# Mutating a nanobody against the toxin MazF

The target is the toxin MazF from Pseudomonadota: MRRGDLVSLPLATVDGAPRLALVIQSDLFAAHPSVTILPVTHEVRNTPLFRVPVNPGERNGLDKPCEVMADKAQTVARSTVGDLLGHLAEEDMLAVSRALAVFLGVV

The starting binder is a nanobody, numbered sequentially along its chain: QVQLVESGGALVQPGGSLRLSCAASGFTISGSVLRWYRQAPGKEREWVAGMGSKGGYISYEDSVKGRFTISRDDARNTVYLQMNSLKPEDTAVYYCNVYSGDNYWGQGTQVTVSS

Here is the predicted structure of the unmutated complex.
């Protein structure tokens, strides 16, 4: 499990389906018993600043457009992470990192 | 030596069925993301089907939903794509992809759907 991996959270269901999440935790902390993620939603609203649009891509495992919620960072136990689905492209991870930095005020 | 080998591509009539196989060697597919792609002549390679690392979260490209089924056999270290109700637009080279931090690709198998 690496930063940029798209995963499922089977204990955090939305409409009976496991929630999608993007791993944002640094690979330097891969042995840590918890992992910090951003939720991913198929409910595309095209709202500003905190929602990063991501489309289906060759390696990300998405089947339809979604948004990464840069305003909703969560830390969960690694044992609660379900499937690995894919990995976001570097340009999408750059967009996510920028949105998160703005939201967290670390610019 | 890490290798993925696809097989089962053939010439079939419209409405026919094929089962593609992707045999892995040098690593196990258990715990890996499993995917099928295809590339038609003159087109970009497109994602067709995927399965999450634990066998959950199966997904398909819209044009193949209900006709194609991805599956795995961990004992045989093999990924499958069952293709039913084949159409001329399904004609392509089909590629297996396995991701577990590293990406592994097969060399592809040709599927031709023609009367």
């Amino acid at each position: 499990m690496r930063r940029g991996d798209l995963v499922s959270l089977p204990l955090a269901t939305v409409d009976g389906a496991p929630r999608l999440a993007l791993v944002i935790q640094s690979d330097l902390f891969a042995a840590h018993p918890s992992v910090t993620i951003l939720p991913v939603t198929h409910e595309v609203r095209n709202t500003p600043l905190f929602r990063v649009p991501v489309n289906p891509g060759e390696r990300n495992g998405l089947d339809k457009p979604c948004e990464v919620m840069a305003d909703k960072a969560q830390t969960v136990a690694r044992s609660t992470v379900g499937d690995l689905l894919g990995h976001l492209a570097e340009e999408d991870m750059l967009a996510v990192s920028r949105a998160l930095a703005v939201f967290l005020g670390v610019v | 030596q890490v290798q993925l080998v696809e097989s089962g591509g053939a010439l079939v009539q419209p409405g026919g069925s094929l089962r593609l196989s992707c045999a892995a060697s040098g690593f196990t597919i258990s715990g890996s993301v499993l995917r099928w792609y295809r590339q038609a002549p003159g087109k970009e390679r497109e994602w067709v089907a995927g399965m999450g690392s634990k066998g959950g979260y199966i997904s398909y490209e819209d044009s193949v939903k209900g006709r194609f089924t991805i599956s795995r056999d961990d004992a045989r270290n093999t990924v499958y794509l069952q293709m039913n109700s084949l159409k001329p637009e399904d004609t392509a080279v089909y590629y297996c992809n396995v991701y577990s931090g590293d990406n592994y690709w097969g060399q592809g198998t040709q599927v031709t759907v023609s009367s």

Every structure and outcome here comes from computation, so the verdicts reflect predicted interfaces rather than measured affinities.

Trial 1. The binder bearing Tyr99Phe is predicted to outperform the starting design. In CDR3, Tyr99 hydrogen-bonds to target Asp5 and lies against Leu84, Gly86 and His87. Phenylalanine, lacking the hydroxyl, keeps only the Gly86 and His87 contacts. Elsewhere, binder Ser59 leaves target Asp63, while binder Arg35 gains hydrogen bonds to the target backbone at Glu58 and Leu85, and binder Lys54 gains one at Gly82. These gains may outweigh the losses. This variant becomes the working design.

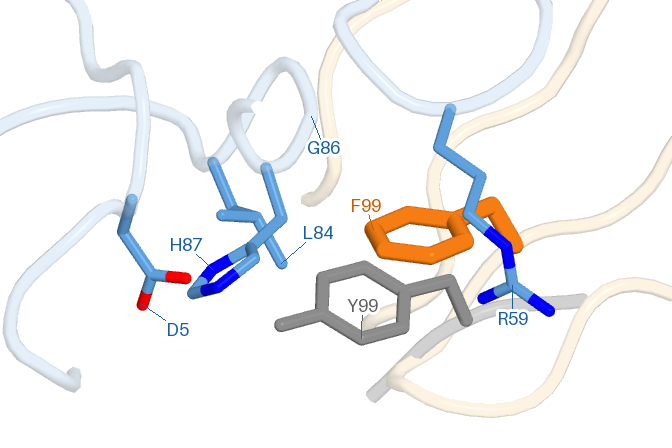
Tyr99Phe with target Asp5, Leu84, Gly86 and His87, showing the old side chain in gray, the new in orange and target residues in blue. Only one of the repeated predictions is pictured each time, with dashes for its possible hydrogen bonds; some don't hold up in repeat predictions, and the text doesn't count them.

Trial 2. The Asn103Arg variant is predicted to bind worse than the working design. Asn103, in CDR3, rests against target Arg59. Arginine forms a salt bridge with target Glu58 but brings its positive charge close to Arg59. Binder Arg35 and Lys54 also lose hydrogen bonds, and Phe99 leaves target His87. Repulsion and these losses probably cost more than the salt bridge earns. Asn103 stays.

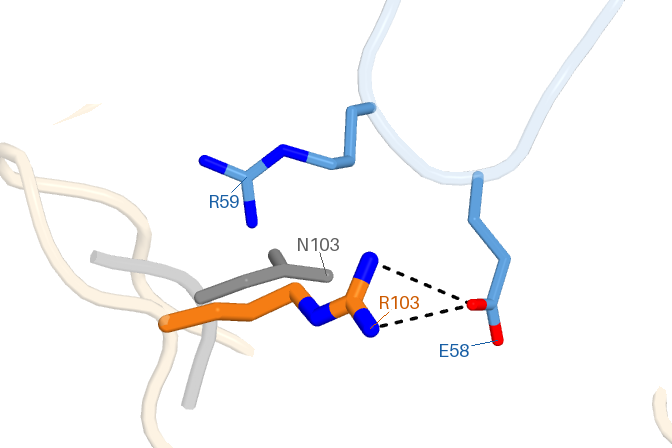
Asn103Arg with target Glu58 and Arg59.

Trial 3. Gly101Arg likely leaves complex formation about unchanged. The backbone of this CDR3 glycine hydrogen-bonds to target Arg59, whereas arginine makes no lasting contact with the target. That bond appears dispensable here, and the long side chain adds nothing evident. The working design keeps Gly101.

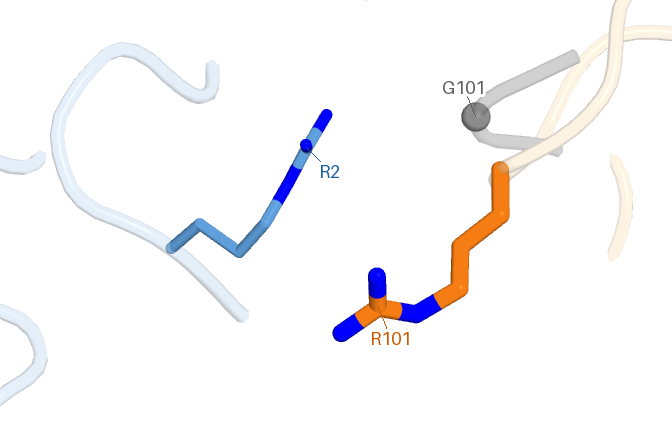
Gly101Arg with target Arg2.

Trial 4. With Gly52Ser, Ser53Arg, Lys54Ser and Phe99Tyr introduced, the predicted affinity falls sharply. The first three lie in CDR2, where Gly52 grazes target Asp83, Leu84 and Leu85, Ser53 hydrogen-bonds to Asp83 and Leu84, and Lys54 engages Gly82 and Asp83. The fourth reverses trial 1. The variant cannot be placed reliably on the target. Disruption of CDR2 is plausible, but no single mutation can be blamed, and none is kept.

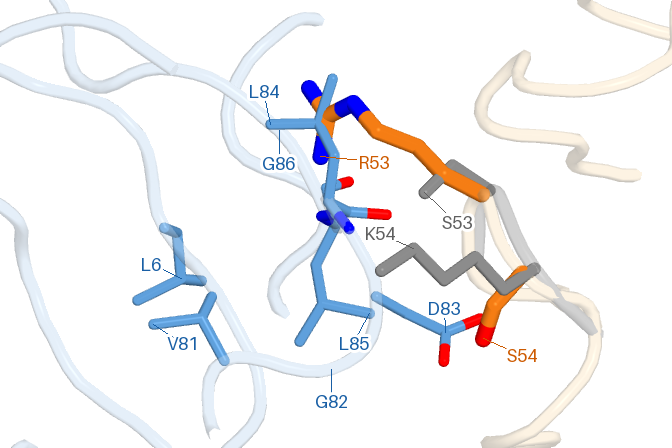
Ser53Arg and Lys54Ser, overlaid on the earlier design's pose, with target Gly82, Asp83, Leu84 and Leu85.

Trial 5. The Gly52Ala variant is expected to bind much worse. Adding just one methyl group to CDR2, beside target Asp83, Leu84 and Leu85, leaves the model without a dependable binding arrangement. There may be no room for a side chain, or the loop may need backbone angles that favor glycine. Even a residue with little direct contact can matter greatly. Gly52 stays.

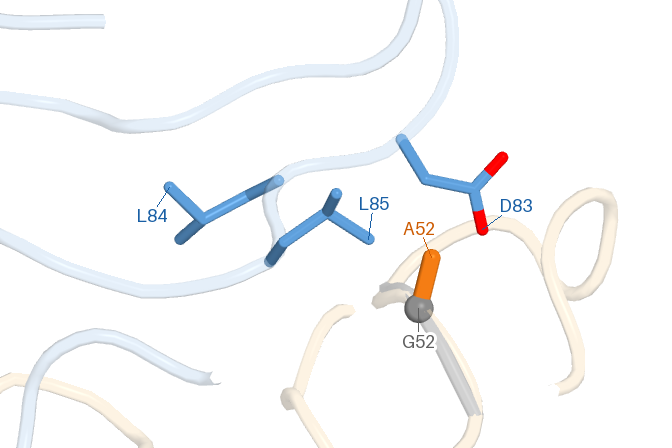
Gly52Ala, overlaid on the earlier design's pose, with target Asp83, Leu84 and Leu85.

Trial 6. If Val33Ile, Gly52Pro, Lys54Tyr and Gly101Ala are made together, binding is likely to be far poorer. Val33, in CDR1, normally sits against target Leu84 and Leu85, while the other three positions meet the Gly82 to Leu85 stretch or Arg59. No trustworthy complex emerges. Given trial 5, losing Gly52 could be enough, but the mutations cannot be separated. All four are dropped.

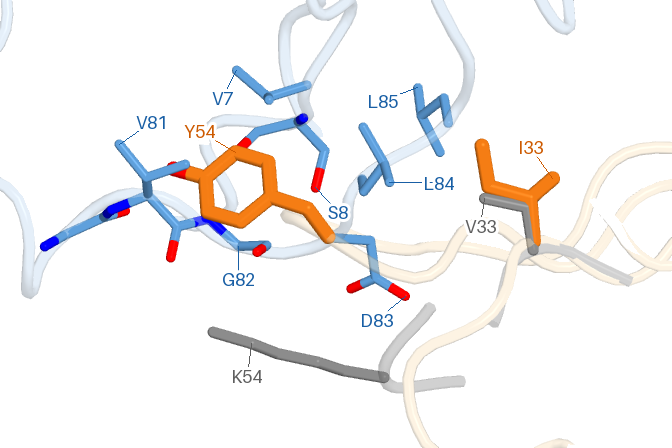
Lys54Tyr and Val33Ile, overlaid on the earlier design's pose, with target Gly82, Asp83, Leu84 and Leu85.

Trial 7. The binder bearing Val33Glu is predicted to fall far below the working design. Valine gives target Leu84 and Leu85 a compact hydrophobic partner in CDR1. With glutamate, the binder's placement becomes uncertain. This side chain is longer and charged, and it would probably have to shed water beside two leucines that offer no compensating charge. Val33 stays.

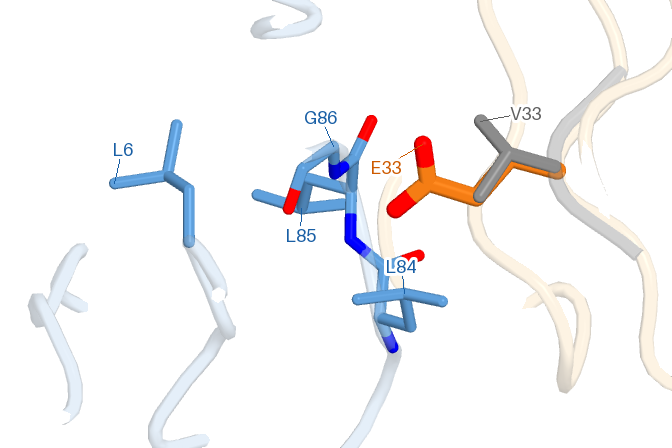
Val33Glu, overlaid on the earlier design's pose, with target Leu84 and Leu85.

Trial 8. The Gly56Thr variant is predicted to bind better than the working design. Gly56, in CDR2, hydrogen-bonds to target Asp83 through its backbone. Threonine preserves that bond and adds another from its side chain. A short hydroxyl donor suits a nearby carboxylate, which probably explains the gain. Thr56 joins the working design.

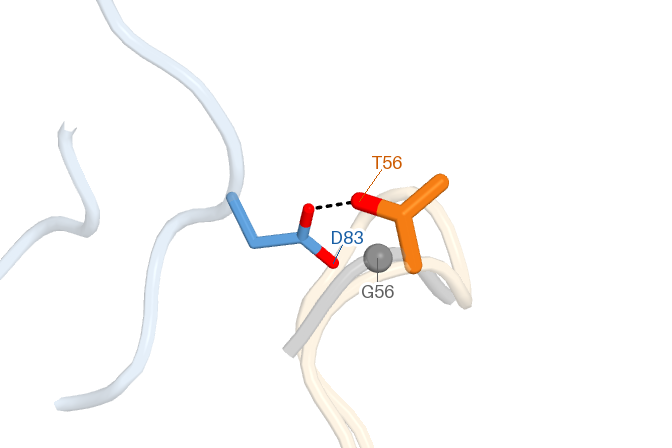
Gly56Thr with target Asp83.

Trial 9. Val33Leu likely disfavors complex formation strongly. Leucine is hydrophobic like valine, yet the CDR1 contact with target Leu84 and Leu85 gives way to a complex that cannot be modelled with confidence. Together with trial 7, this suggests that size and shape matter here, since both replacements are longer than valine and lack its branch near the backbone. Val33 is retained.

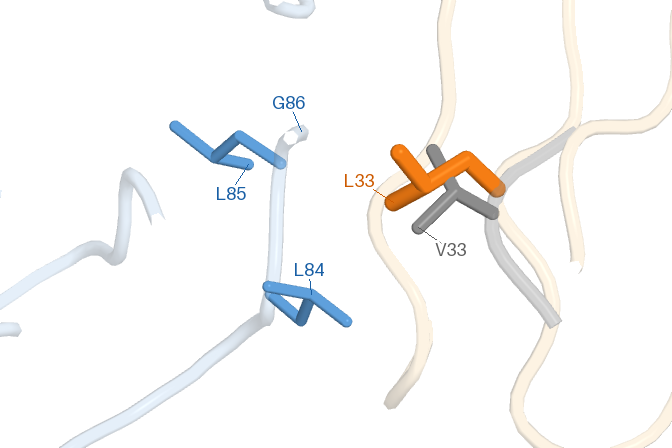
Val33Leu with target Leu84, Leu85 and Gly86.

Trial 10. With Gly55Lys introduced, the computed affinity drops steeply. The backbone of Gly55, in CDR2, hydrogen-bonds to target Asp83. Lysine might seem a natural partner for an aspartate, but the variant finds no convincing position on the target. The loop may depend on glycine's flexibility to present its backbone to Asp83. Gly55 stays.

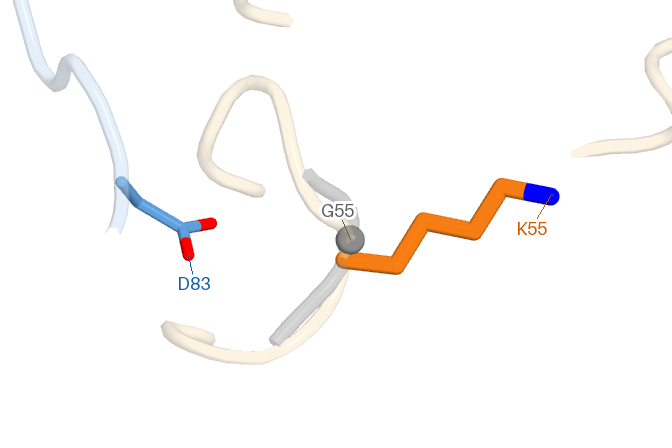
Gly55Lys with target Asp83.

Trial 11. The Tyr57Asp variant is expected to bind much worse. Tyr57, in CDR2, covers target Ser8, Pro18, Leu20, Asp83 and Leu85, and its backbone hydrogen-bonds to Asp83. With aspartate, the model gives no reliable complex. A small charged group presumably cannot replace a broad ring on this largely hydrophobic patch, and it may also repel Asp83. Tyr57 stays.

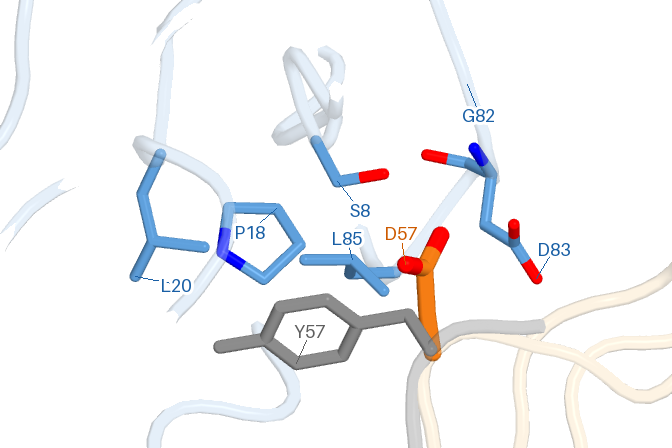
Tyr57Asp, overlaid on the earlier design's pose, with target Ser8, Pro18, Leu20, Asp83 and Leu85.

Trial 12. If Asn103Ile is made, binding is likely to be better. Asparagine at this CDR3 position touches only target Arg59, while isoleucine lies against both Glu58 and Arg59. Charged residues have hydrocarbon stems, and isoleucine can probably use these without the repulsion suspected for arginine in trial 2. Ile103 enters the working design.

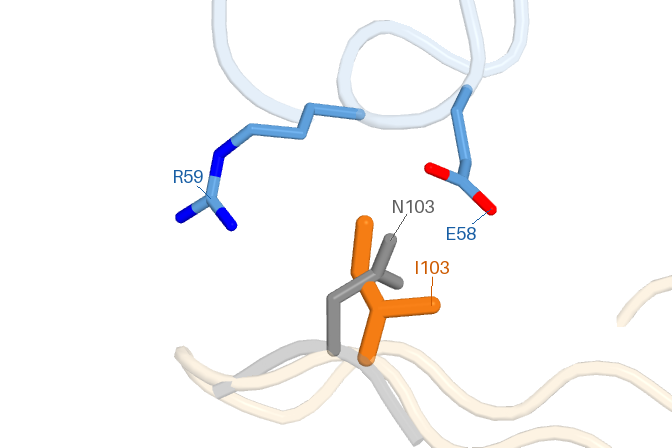
Asn103Ile with target Glu58 and Arg59.

Trial 13. The binder bearing Lys54Thr is predicted to underperform the working design. From CDR2, Lys54 now reaches the backbone of target Val81 and Gly82 with hydrogen bonds, besides contacting Asp83. Threonine keeps the backbone bond to Asp83 and adds a side-chain bond, but loses Val81 and Gly82. Binder Ser53 also loses its bond to Asp83. Lysine's reach, and perhaps its charge, seems more useful here than a hydroxyl. Lys54 stays.

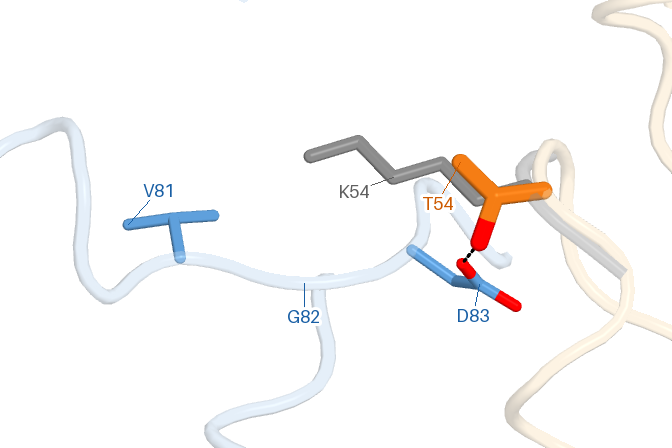
Lys54Thr with target Val81, Gly82 and Asp83.

Trial 14. The Arg35His variant is predicted to bind far worse than the working design. Arg35, in CDR1, hydrogen-bonds to the target backbone at Glu58, Arg59 and Leu85, linking two separate stretches of chain. With histidine, no binding arrangement is well supported. Its shorter side chain has fewer donors and probably cannot bridge those sites. Arg35 stays.

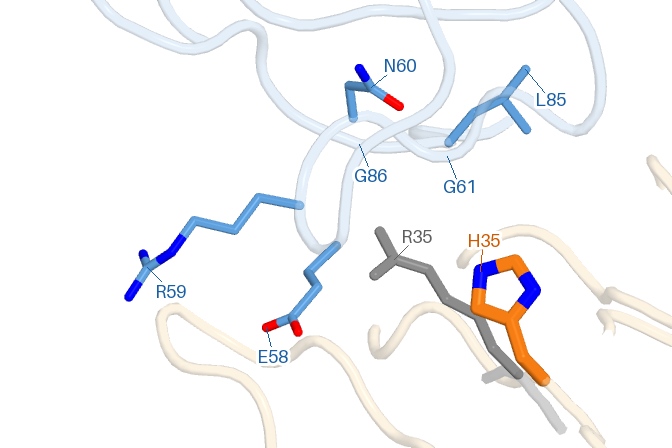
Arg35His with target Glu58, Arg59 and Leu85.

Trial 15. Tyr57Arg likely weighs heavily against complex formation. Arginine keeps this CDR2 position's backbone bond to target Asp83 and still touches Ser8, Pro18, Asp83 and Leu85, but it loses Leu20. That one loss hardly explains so large an effect. Since aspartate also fares badly, the patch probably prefers an uncharged ring to a charge of either sign. Tyr57 is retained.

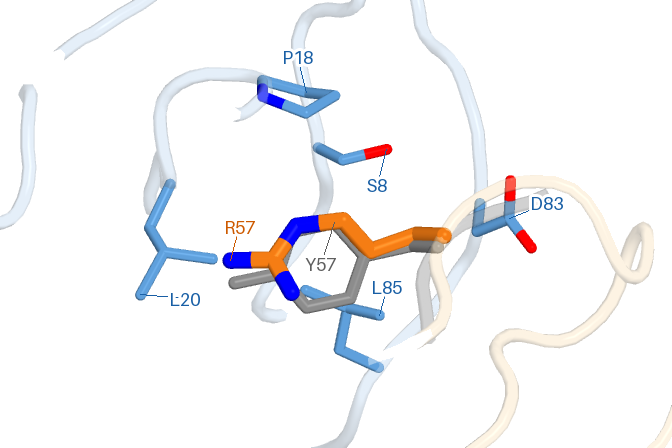
Tyr57Arg with target Ser8, Pro18, Leu20, Asp83 and Leu85.

Trial 16. With Arg35Gln introduced, the predicted affinity falls a long way, and the model no longer settles on a credible complex. Glutamine can donate hydrogen bonds, but it is shorter than arginine and neutral. Like histidine, it seems unable to reach from CDR1 to the target backbone at Glu58, Arg59 and Leu85 all at once. Arg35 remains.

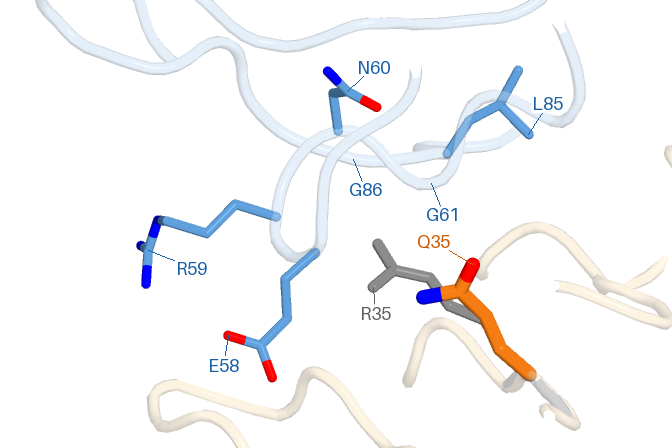
Arg35Gln, overlaid on the earlier design's pose, with target Glu58, Arg59 and Leu85.

Trial 17. The variant combining Ser30Arg, Ser53Asp, Tyr57Phe and Ser100Asn is expected to bind better. Positions 30 in CDR1 and 100 in CDR3 make no persistent target contact before or after. In CDR2, Phe57 keeps all of tyrosine's contacts, so the hydroxyl appears unnecessary. Asp53 keeps serine's hydrogen bonds to target Leu84, but loses the backbone bond to Asp83 and puts a like charge near it. Binder Lys54 loses its bond to target Val81. These contacts do not explain the gain, and no single mutation can take credit. All four enter the working design.

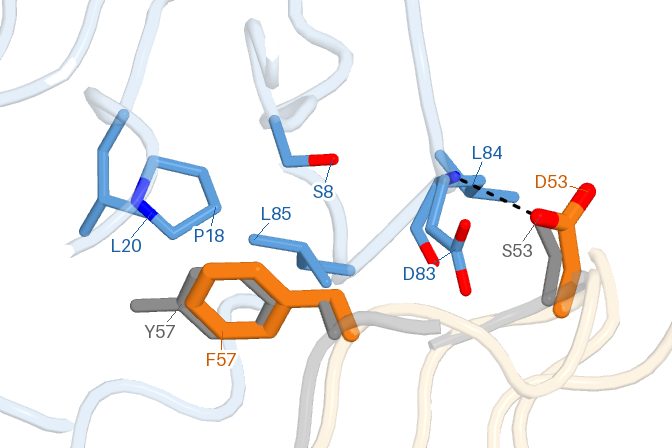
Tyr57Phe and Ser53Asp with target Ser8, Pro18, Leu20, Asp83, Leu84 and Leu85.

Trial 18. If Gly55Pro is made, binding is likely to be poorer. Proline has no backbone amide hydrogen to donate, and glycine's bond to target Asp83 dwindles to a faint contact. Binder Asp53 and Lys54 regain bonds to target Asp83 and Val81, respectively, which may soften the loss. Both replacements tried here suggest that CDR2 is best served by glycine at this position, and Gly55 stays.

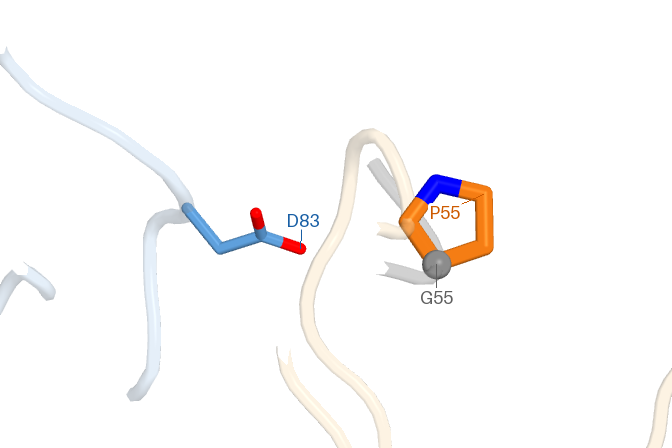
Gly55Pro with target Asp83.

Trial 19. The binder bearing Arg35Tyr is predicted to perform far worse than the working design. From CDR1, tyrosine still touches target Gly61 and hydrogen-bonds to the Leu85 backbone, but arginine's bonds to Glu58 and Arg59 disappear. Binder Gly101 also loses its bond to target Arg59. A single hydroxyl apparently cannot replace arginine's several donors. Arg35 is kept.

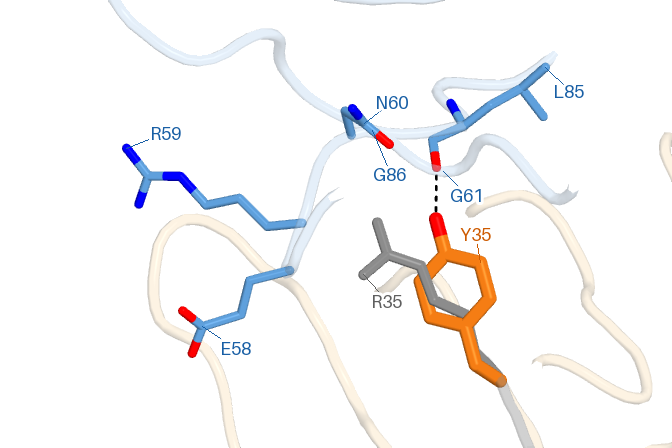
Arg35Tyr with target Glu58, Arg59, Gly61 and Leu85.

The best design overall is the working design from trial 17, carrying Ser30Arg, Ser53Asp, Gly56Thr, Tyr57Phe, Tyr99Phe, Ser100Asn and Asn103Ile. It is predicted to bind far better than the starting design, and its interface is modelled with confidence.

Its sequence is: QVQLVESGGALVQPGGSLRLSCAASGFTIRGSVLRWYRQAPGKEREWVAGMGDKGTFISYEDSVKGRFTISRDDARNTVYLQMNSLKPEDTAVYYCNVFNGDIYWGQGTQVTVSS

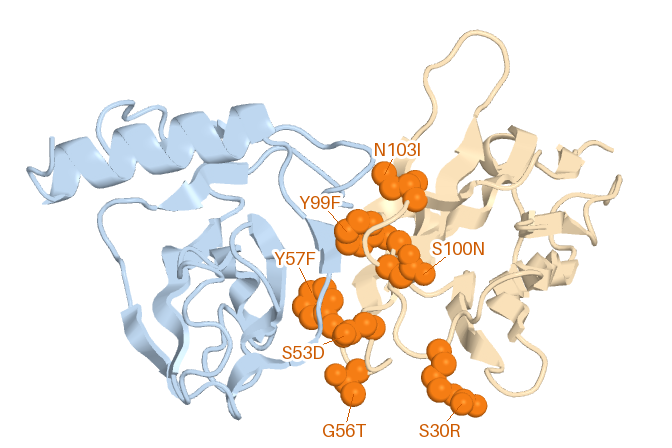
The whole final complex, with the target in pale blue, the binder in pale orange and side chains that differ from the start as orange spheres.

The predictions favor a binder that holds two parts of MazF, the stretch from Gly82 to His87 and the loop around Glu58 and Arg59. Binder Arg35 bridges them, and its long reach and multiple donors appear essential. CDR2 surrounds target Asp83 with hydrogen bonds, and here the predictions favor glycine at 52 and 55, a long lysine at 54 and a small hydroxyl-bearing threonine at 56. Binder position 53 bonds to target Leu84 as either serine or aspartate.

For the nonpolar contacts, the predictions favor a compact valine at binder position 33 against target Leu84 and Leu85, an aromatic ring at 57 over Pro18, Leu20 and Leu85, phenylalanine at 99 against Gly86 and His87, and isoleucine at 103 along Glu58 and Arg59. They disfavor longer side chains at 33, any tested replacement for Arg35, Gly52 or Gly55, a shorter residue at 54, a charge at 57, and a positive charge at 103 beside the target's Arg59.